Biochemist: The target is a DNA repair protein Crb2 Tudor domain-containing protein from Planctomycetia: MLRFLMLSMALLTTTSSMAADFEVGDSVLALWAPDNAFFVGTIVERSTTGYSIVFEDGDTATVAAAQVRKNDIKVDSKVMARWKDGSFYPGTVAKVVGRALYIHYDDGDKGWAPWSWIAVK

The starting nanobody, numbered sequentially, is: QVQLVESGGGLVQAGDSLTLSCAASGRIDSTYAFGWFRQHPGKEREFVASIRWSSGYTYYADSVKGRFTISRDDVKNMVYLQMNSLKPEDTAVYYCAASRSRLALRVPGNYDYWGQGTQVTVSS

Structure prediction before any mutation:
Amino acid sequence: MLRFLMLSMALLTTTSSMAADFEVGDSVLALWAPDNAFFVGTIVERSTTGYSIVFEDGDTATVAAAQVRKNDIKVDSKVMARWKDGSFYPGTVAKVVGRALYIHYDDGDKGWAPWSWIAVK
Amino acid sequence: QVQLVESGGGLVQAGDSLTLSCAASGRIDSTYAFGWFRQHPGKEREFVASIRWSSGYTYYADSVKGRFTISRDDVKNMVYLQMNSLKPEDTAVYYCAASRSRLALRVPGNYDYWGQGTQVTVSS
């Protein structure tokens, strides 16, 4: 009884790091090294050295655990958001509606953006 | 390293169509975006169009939107610029360029690799 319980507790404690770990399927902010900026993606593989990410636009990367953050983007978040000209500009999230965000750009422009158009420095 | 070679430039009449090609070789993968830029005599290079290889998303300068189309061929590692309804104002040297940036694809300084350029001349 006690040895089985001790083995079960040790196995549970060694395999769980719930506060720090991300799992396959999680929506995250992951580093895109060429820009030194975080983009929205999904964890598709987990390894001892980090995570494999599929970004919202279809790009992929393998990143270290320290290069992944919770996707905590919500109303009032400061973001870089793509404009219809293809470039990213600073703005603030005004609304989140499912797969879309309404962005108030710092220059006064406003518009809807999909998650693939969002980055964080 | 990435090598880019443009072709398909030439002399055409206003209203004509022309297709530019860019052959990409070397250490390239789907993480690149490709762009076309042009340089008018005495001016800086200006953005024409870009394509993100992985997604196929495309972006255009306002001056060419609706007339020009950028596309890619994954098998041949080619990038194309189809130019329709050409105007004398389209006369320039056209450059193919490549970058892994996702943020600033309209700025020439953010592209790491460049072709040598191909001349397009549109007579009235």
């Amino acid at each position: 009884m006690l040895r089985f319980l001790m083995l079960s507790m040790a196995l549970l404690t060694t395999t769980s790091s719930m506060a720090a770990d991300f799992e396959v399927g999680d929506s995250v902010l992951a580093l895109w090294a060429p820009d030194n900026a975080f983009f929205v993606g999904t964890i598709v593989e987990r390894s001892t050295t980090g995570y494999s990410i599929v970004f919202e636009d279809g790009d992929t990367a393998t990143v270290a655990a320290a290069q992944v953050r919770k996707n905590d983007i919500k109303v009032d978040s400061k973001v870089m958001a793509r404009w219809k000209d293809g470039s990213f500009y600073p703005g603030t999230v005004a609304k989140v509606v499912g797969r879309a965000l309404y962005i108030h750009y710092d220059d006064g422009d406003k518009g809807w953006a999909p998650w693939s158009w969002i980055a964080v420095k | 390293q990435v090598q880019l070679v443009e072709s398909g430039g030439g002399l055409v009449q206003a209203g004509d169509s022309l297709t530019l090609s860019c052959a990409a070789s070397g250490r390239i993968d789907s993480t690149y975006a490709f762009g076309w830029f042009r340089q008018h005599p005495g001016k800086e290079r200006e953005f024409v169009a870009s394509i993100r290889w992985s997604s196929g998303y495309t972006y255009y300068a306002d001056s060419v939107k609706g007339r020009f189309t950028i596309s890619r061929d994954d098998v041949k590692n080619m990038v194309y610029l189809q130019m329709n309804s050409l105007k004398p104002e389209d006369t320039a040297v056209y450059y193919c360029a490549a970058s892994r940036s996702r943020l600033a694809l309209r700025v020439p300084g953010n592209y790491d690799y460049w072709g040598q350029g191909t001349q397009v001349t549109v007579s009235s």

Structural biologist: Every structure and binding effect here is predicted, and none is measured.

Biochemist: What does the first trial, S101Y + R102M in the binder's CDR3, do?

Structural biologist: It gives a far poorer predicted binder, with no reliable placement. Originally, S101 hydrogen-bonds to target D35, while R102 lies against target W32 and F39 and forms salt bridges with D57 and D59. Methionine cannot pair with those acids, though the bulky tyrosine may also matter.

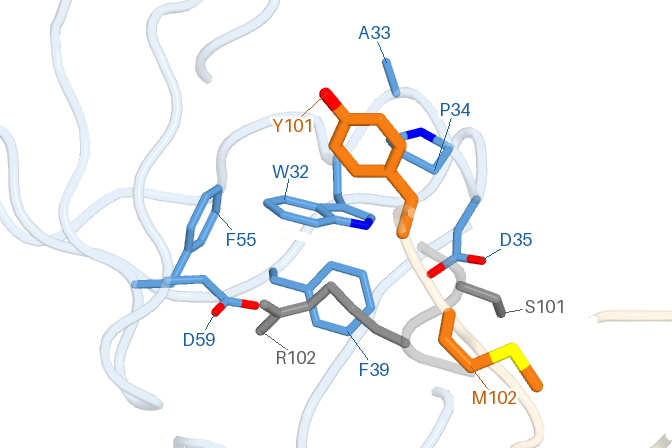
S101Y + R102M overlaid on the earlier pose near target W32, D35, F39 and D59, with old side chains gray, new ones orange and target residues blue. Only one of the repeated predictions is pictured each time, with dashes for its possible hydrogen bonds; a bond that most other predictions lack is treated as absent in the text.

Biochemist: And S55N + R102W?

Structural biologist: This is a poorer predicted binder. In CDR2, either residue at 55 only grazes target D57. Tryptophan at 102 fits against the target's W32, F39 and F55 but loses both salt bridges. New ones form elsewhere, yet aromatic contact apparently cannot replace the charge here.

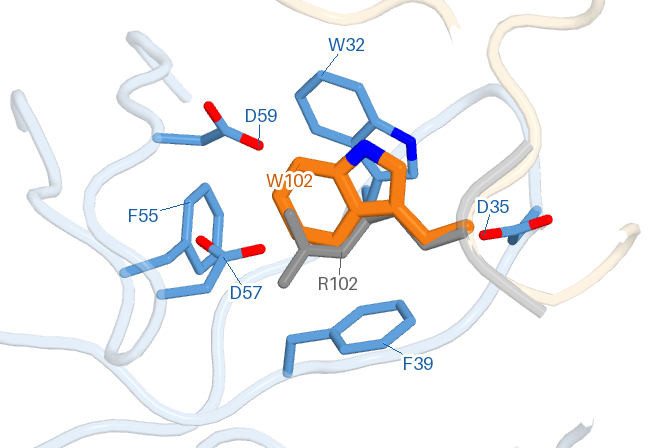
R102W among target W32, F39, F55, D57 and D59.

Biochemist: How about T31G in CDR1 + R52N in CDR2?

Structural biologist: Again, a poorer predicted binder. Glycine gives up most of threonine's contact with target W32, and asparagine loses arginine's salt bridge to target D59. Either loss could be responsible.

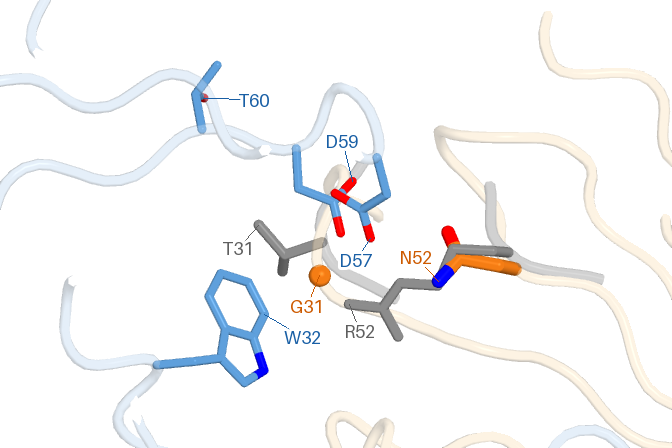
T31G + R52N near target W32, D57 and D59.

Biochemist: What happens with R102W + L103K?

Structural biologist: The variant is a much poorer predicted binder, and its position is uncertain. Binder L103 normally rests on target D35, F39 and F88. Tryptophan at 102 still allowed docking earlier, so I suspect lysine's charge suits this largely aromatic patch badly.

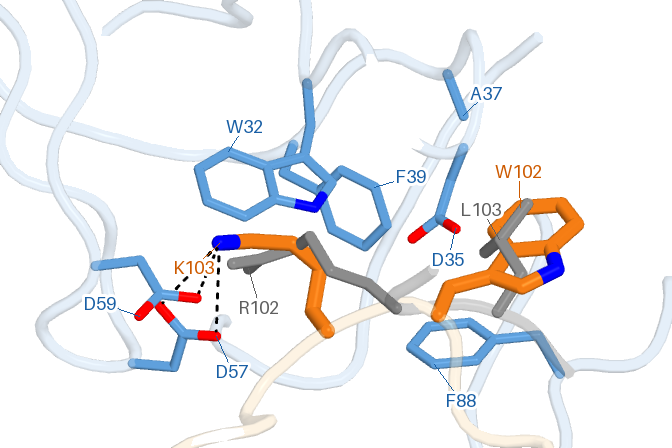
R102W + L103K near target W32, D35, F39 and F88.

Biochemist: And R52Y + R100K?

Structural biologist: That is a far poorer predicted binder, without a dependable pose. Tyrosine cannot keep R52's salt bridge to target D59. Binder R100 lies against target P34 and bonds to W32 through its backbone, which lysine could also do, so the contacts leave the scale of the drop unexplained.

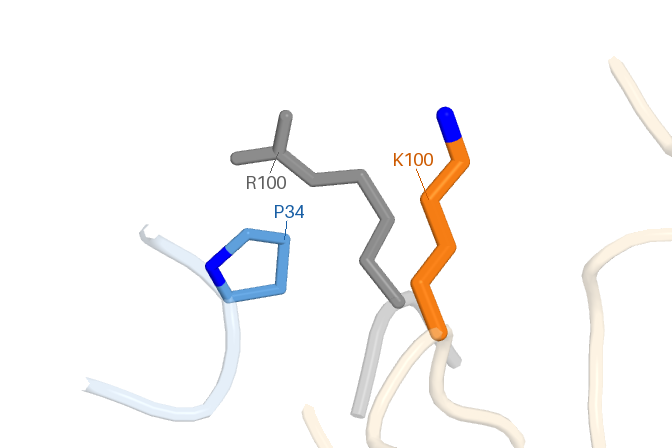
R100K beside target P34.

Biochemist: What about W53V + L103A?

Structural biologist: Another much poorer predicted binder, with no clear docking. Alanine is probably too small to cover target F39 and F88 as leucine does. Binder W53 has no consistent target contact, but might support CDR2's shape.

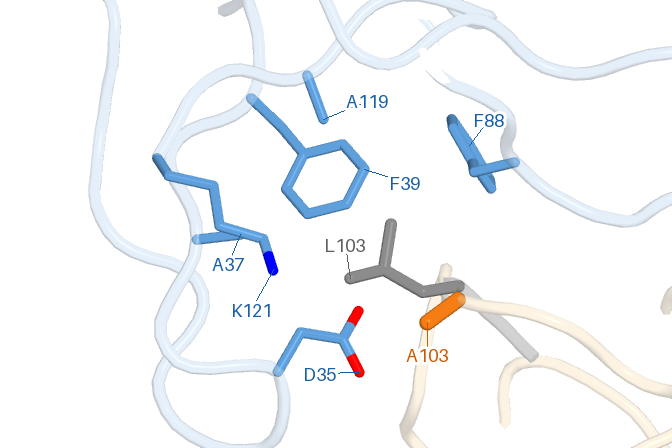
L103A near target D35, F39 and F88.

Biochemist: How does Y59Q + R102K fare?

Structural biologist: It is a better predicted binder and becomes the template. Lysine keeps the salt bridges to target D57 and D59 and the contacts with W32 and F39, and now also nestles against D59. An amine among aromatic rings and acids is a natural fit. In CDR2, glutamine keeps only tyrosine's contact with target G86, dropping R82 and D85, and binder R52 loses its salt bridge. Neither mutation can take the credit alone.

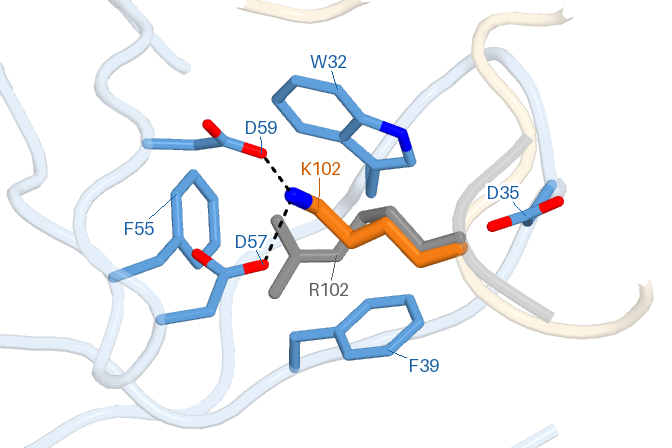
R102K among target W32, F39, D57 and D59.

Biochemist: On that template, what does S101H + A104S do?

Structural biologist: It makes a better predicted binder, and both mutations carry forward. Histidine preserves serine's hydrogen bond to target D35 and adds close contact with it. Serine at 104 bonds to target S87, where alanine had no steady partner. Both additions plausibly help secure CDR3.

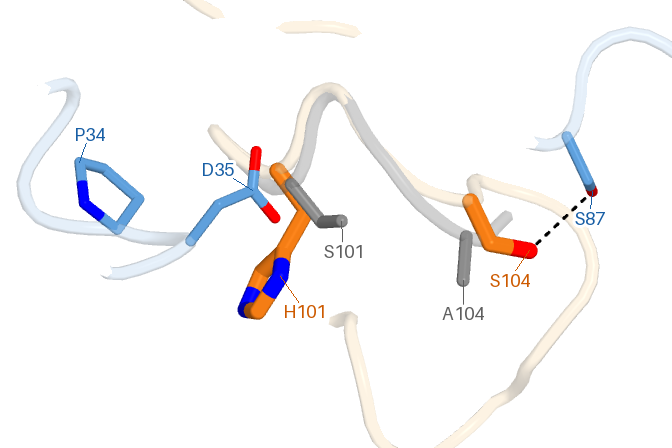
S101H + A104S near target P34, D35 and S87.

Biochemist: And S30N + R106Q?

Structural biologist: The result is a poorer predicted binder. Binder position 30 only brushes target D59 either way. Glutamine at 106 trades arginine's contact and hydrogen bond with target D85 for a bond to S87. CDR2 gains contacts, but CDR3 loses H101's packing, S104's bond and L103's backbone pairing with target F88, which may be the greater cost.

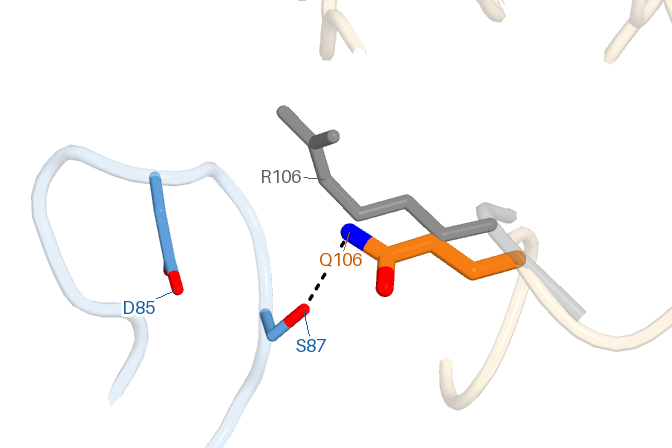
R106Q near target D85 and S87.

Biochemist: What comes of Q59S + K102V?

Structural biologist: A far poorer predicted binder, with no trustworthy pose. Serine shortens the side chain touching target G86. The likelier problem is valine, which has neither lysine's reach nor its charge for target D57 and D59.

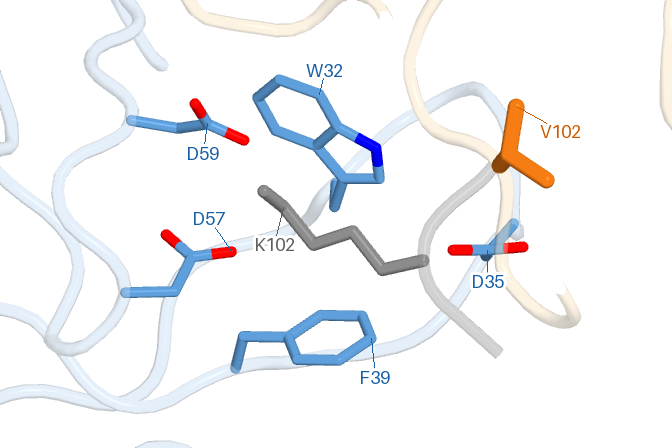
K102V overlaid on the earlier pose near target W32, F39, D57 and D59.

Biochemist: How about H101G + K102R?

Structural biologist: This too is a much poorer predicted binder that finds no definite placement. Glycine removes the side chain bonding to target D35 and may loosen the loop. Arginine docked in the starting design, so its return alone seems an insufficient explanation.

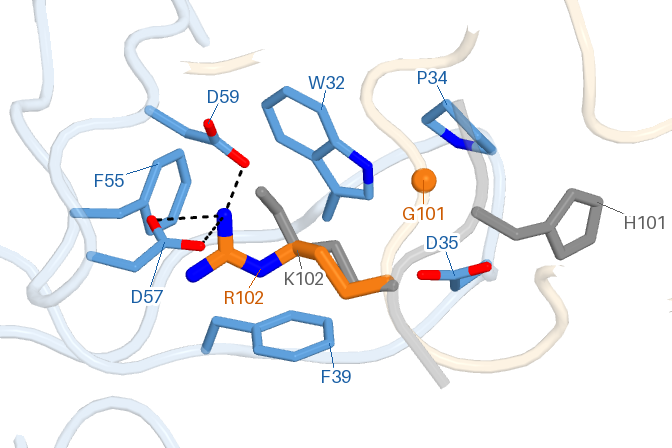
H101G + K102R near target D35, F39, D57 and D59.

Biochemist: And H101S + K102R?

Structural biologist: Restoring these two starting residues yields a far poorer predicted binder than the template, although it docks. The hydrogen bond to target D35 and both salt bridges survive, while histidine's packing against D35 and lysine's against target D59 disappear. Snug fit may matter, though those losses look modest for such a drop.

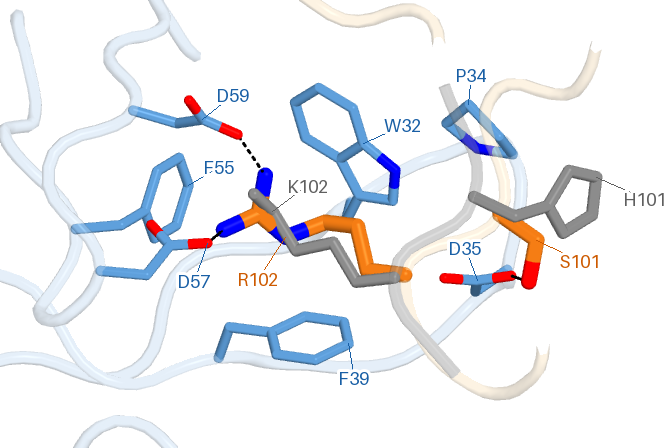
H101S + K102R near target D35, F39, D57 and D59.

Biochemist: What does S54D + Q59T do in CDR2?

Structural biologist: It produces a much poorer predicted binder. Binder S54 hydrogen-bonds to target D59, and aspartate instead puts a negative charge beside that acid. Threonine still touches target G86, while binder S104 loses its bond to S87.

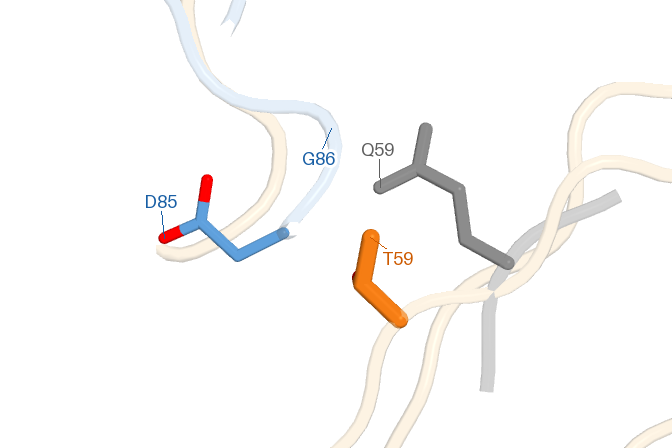
Q59T beside target D85 and G86.

Biochemist: And S30A + S54D?

Structural biologist: Also a far poorer predicted binder. Alanine, like serine, only skims target D59, and the new aspartate again faces that acid. Binder R52 and R106 gain interactions, but L103's backbone pairing and S104's bond go. Two large drops sharing S54D point to charge repulsion.

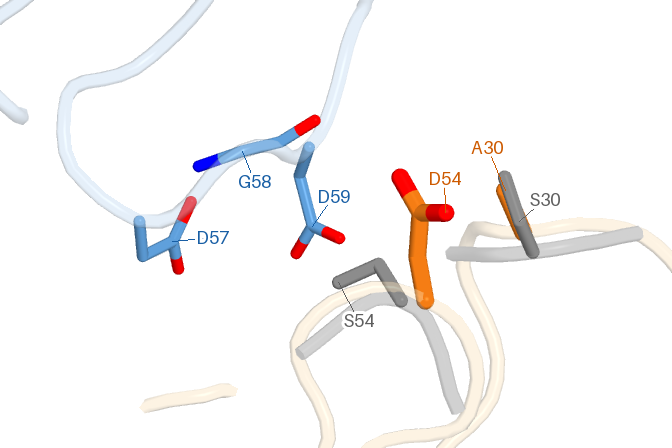
S30A + S54D near target D57, G58 and D59.

Biochemist: What about K102L + S104L?

Structural biologist: That is a much poorer predicted binder, with no settled pose. Leucines can supply neither the salt bridges to target D57 and D59 nor the hydrogen bond to S87. Every variant with a neutral residue at 102 fares worse, suggesting that the charge matters.

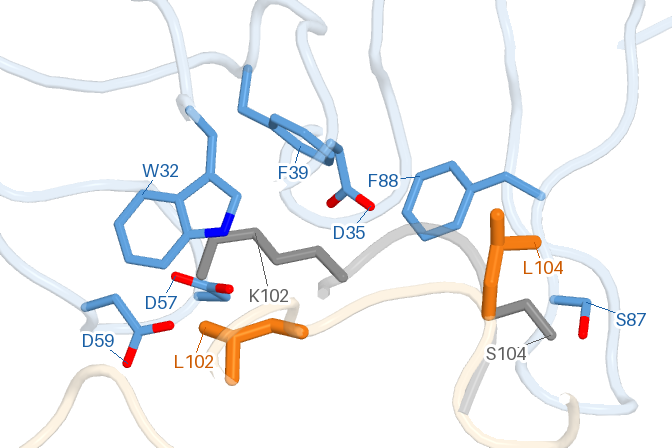
K102L + S104L overlaid on the earlier pose near target F39, D57, D59 and S87.

Biochemist: And Y57L + R106L?

Structural biologist: This is a better predicted binder and becomes the template. Binder Y57 lay against target R82, and R106 bonded to D85's backbone, whereas the leucines touch the target only lightly. Binder Q59 now sits against target D85 and hydrogen-bonds to its backbone and to S87, while binder S54 and S104 lose their bonds. The smaller side chains may give glutamine room to settle.

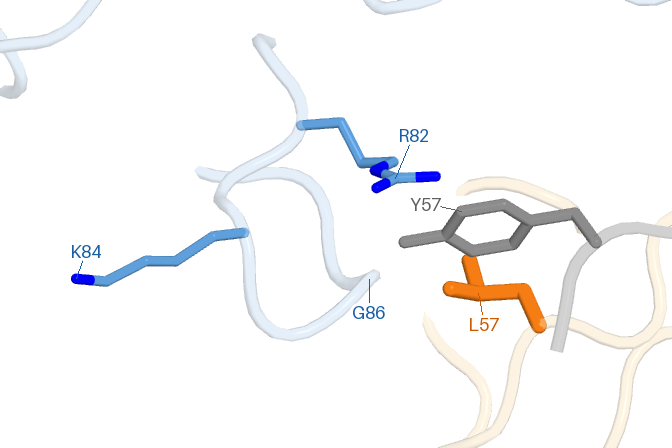
Y57L near target R82, K84 and G86.

Biochemist: Which design is best overall?

Structural biologist: The one carrying Y57L + Y59Q + S101H + R102K + A104S + R106L, a far better predicted binder than the start, with a confidently modelled interface: QVQLVESGGGLVQAGDSLTLSCAASGRIDSTYAFGWFRQHPGKEREFVASIRWSSGLTQYADSVKGRFTISRDDVKNMVYLQMNSLKPEDTAVYYCAASRHKLSLLVPGNYDYWGQGTQVTVSS

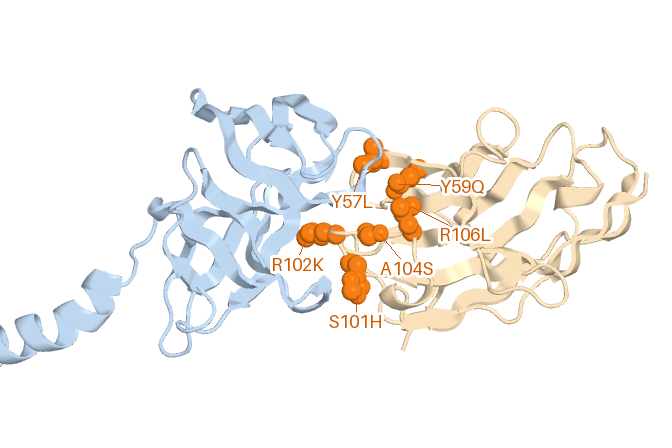
The final complex, with the target pale blue, the binder pale orange and side chains that differ from the start as orange spheres.

Biochemist: So what does this target want from a binder?

Structural biologist: The predictions favor an interface centered on CDR3. They favor a positive side chain at 102, lysine in the best design, between the target's aromatic W32 and F39 and acidic D57 and D59. Leucine at 103 covers target F39 and F88, with backbone bonds to D35 and F88. Histidine at 101 both bonds to and rests against target P34 and D35, while binder R100 holds P34 and W32. At the edges, binder T31 meets target W32 and D59, and polar Q59 engages target D85 and S87, with leucines accepted at 57 and 106.

They disfavor a neutral residue at 102, a tiny or charged one at 103, glycine at 101 and an acid at 54. Because the mutations come in pairs, each of these preferences remains an inference.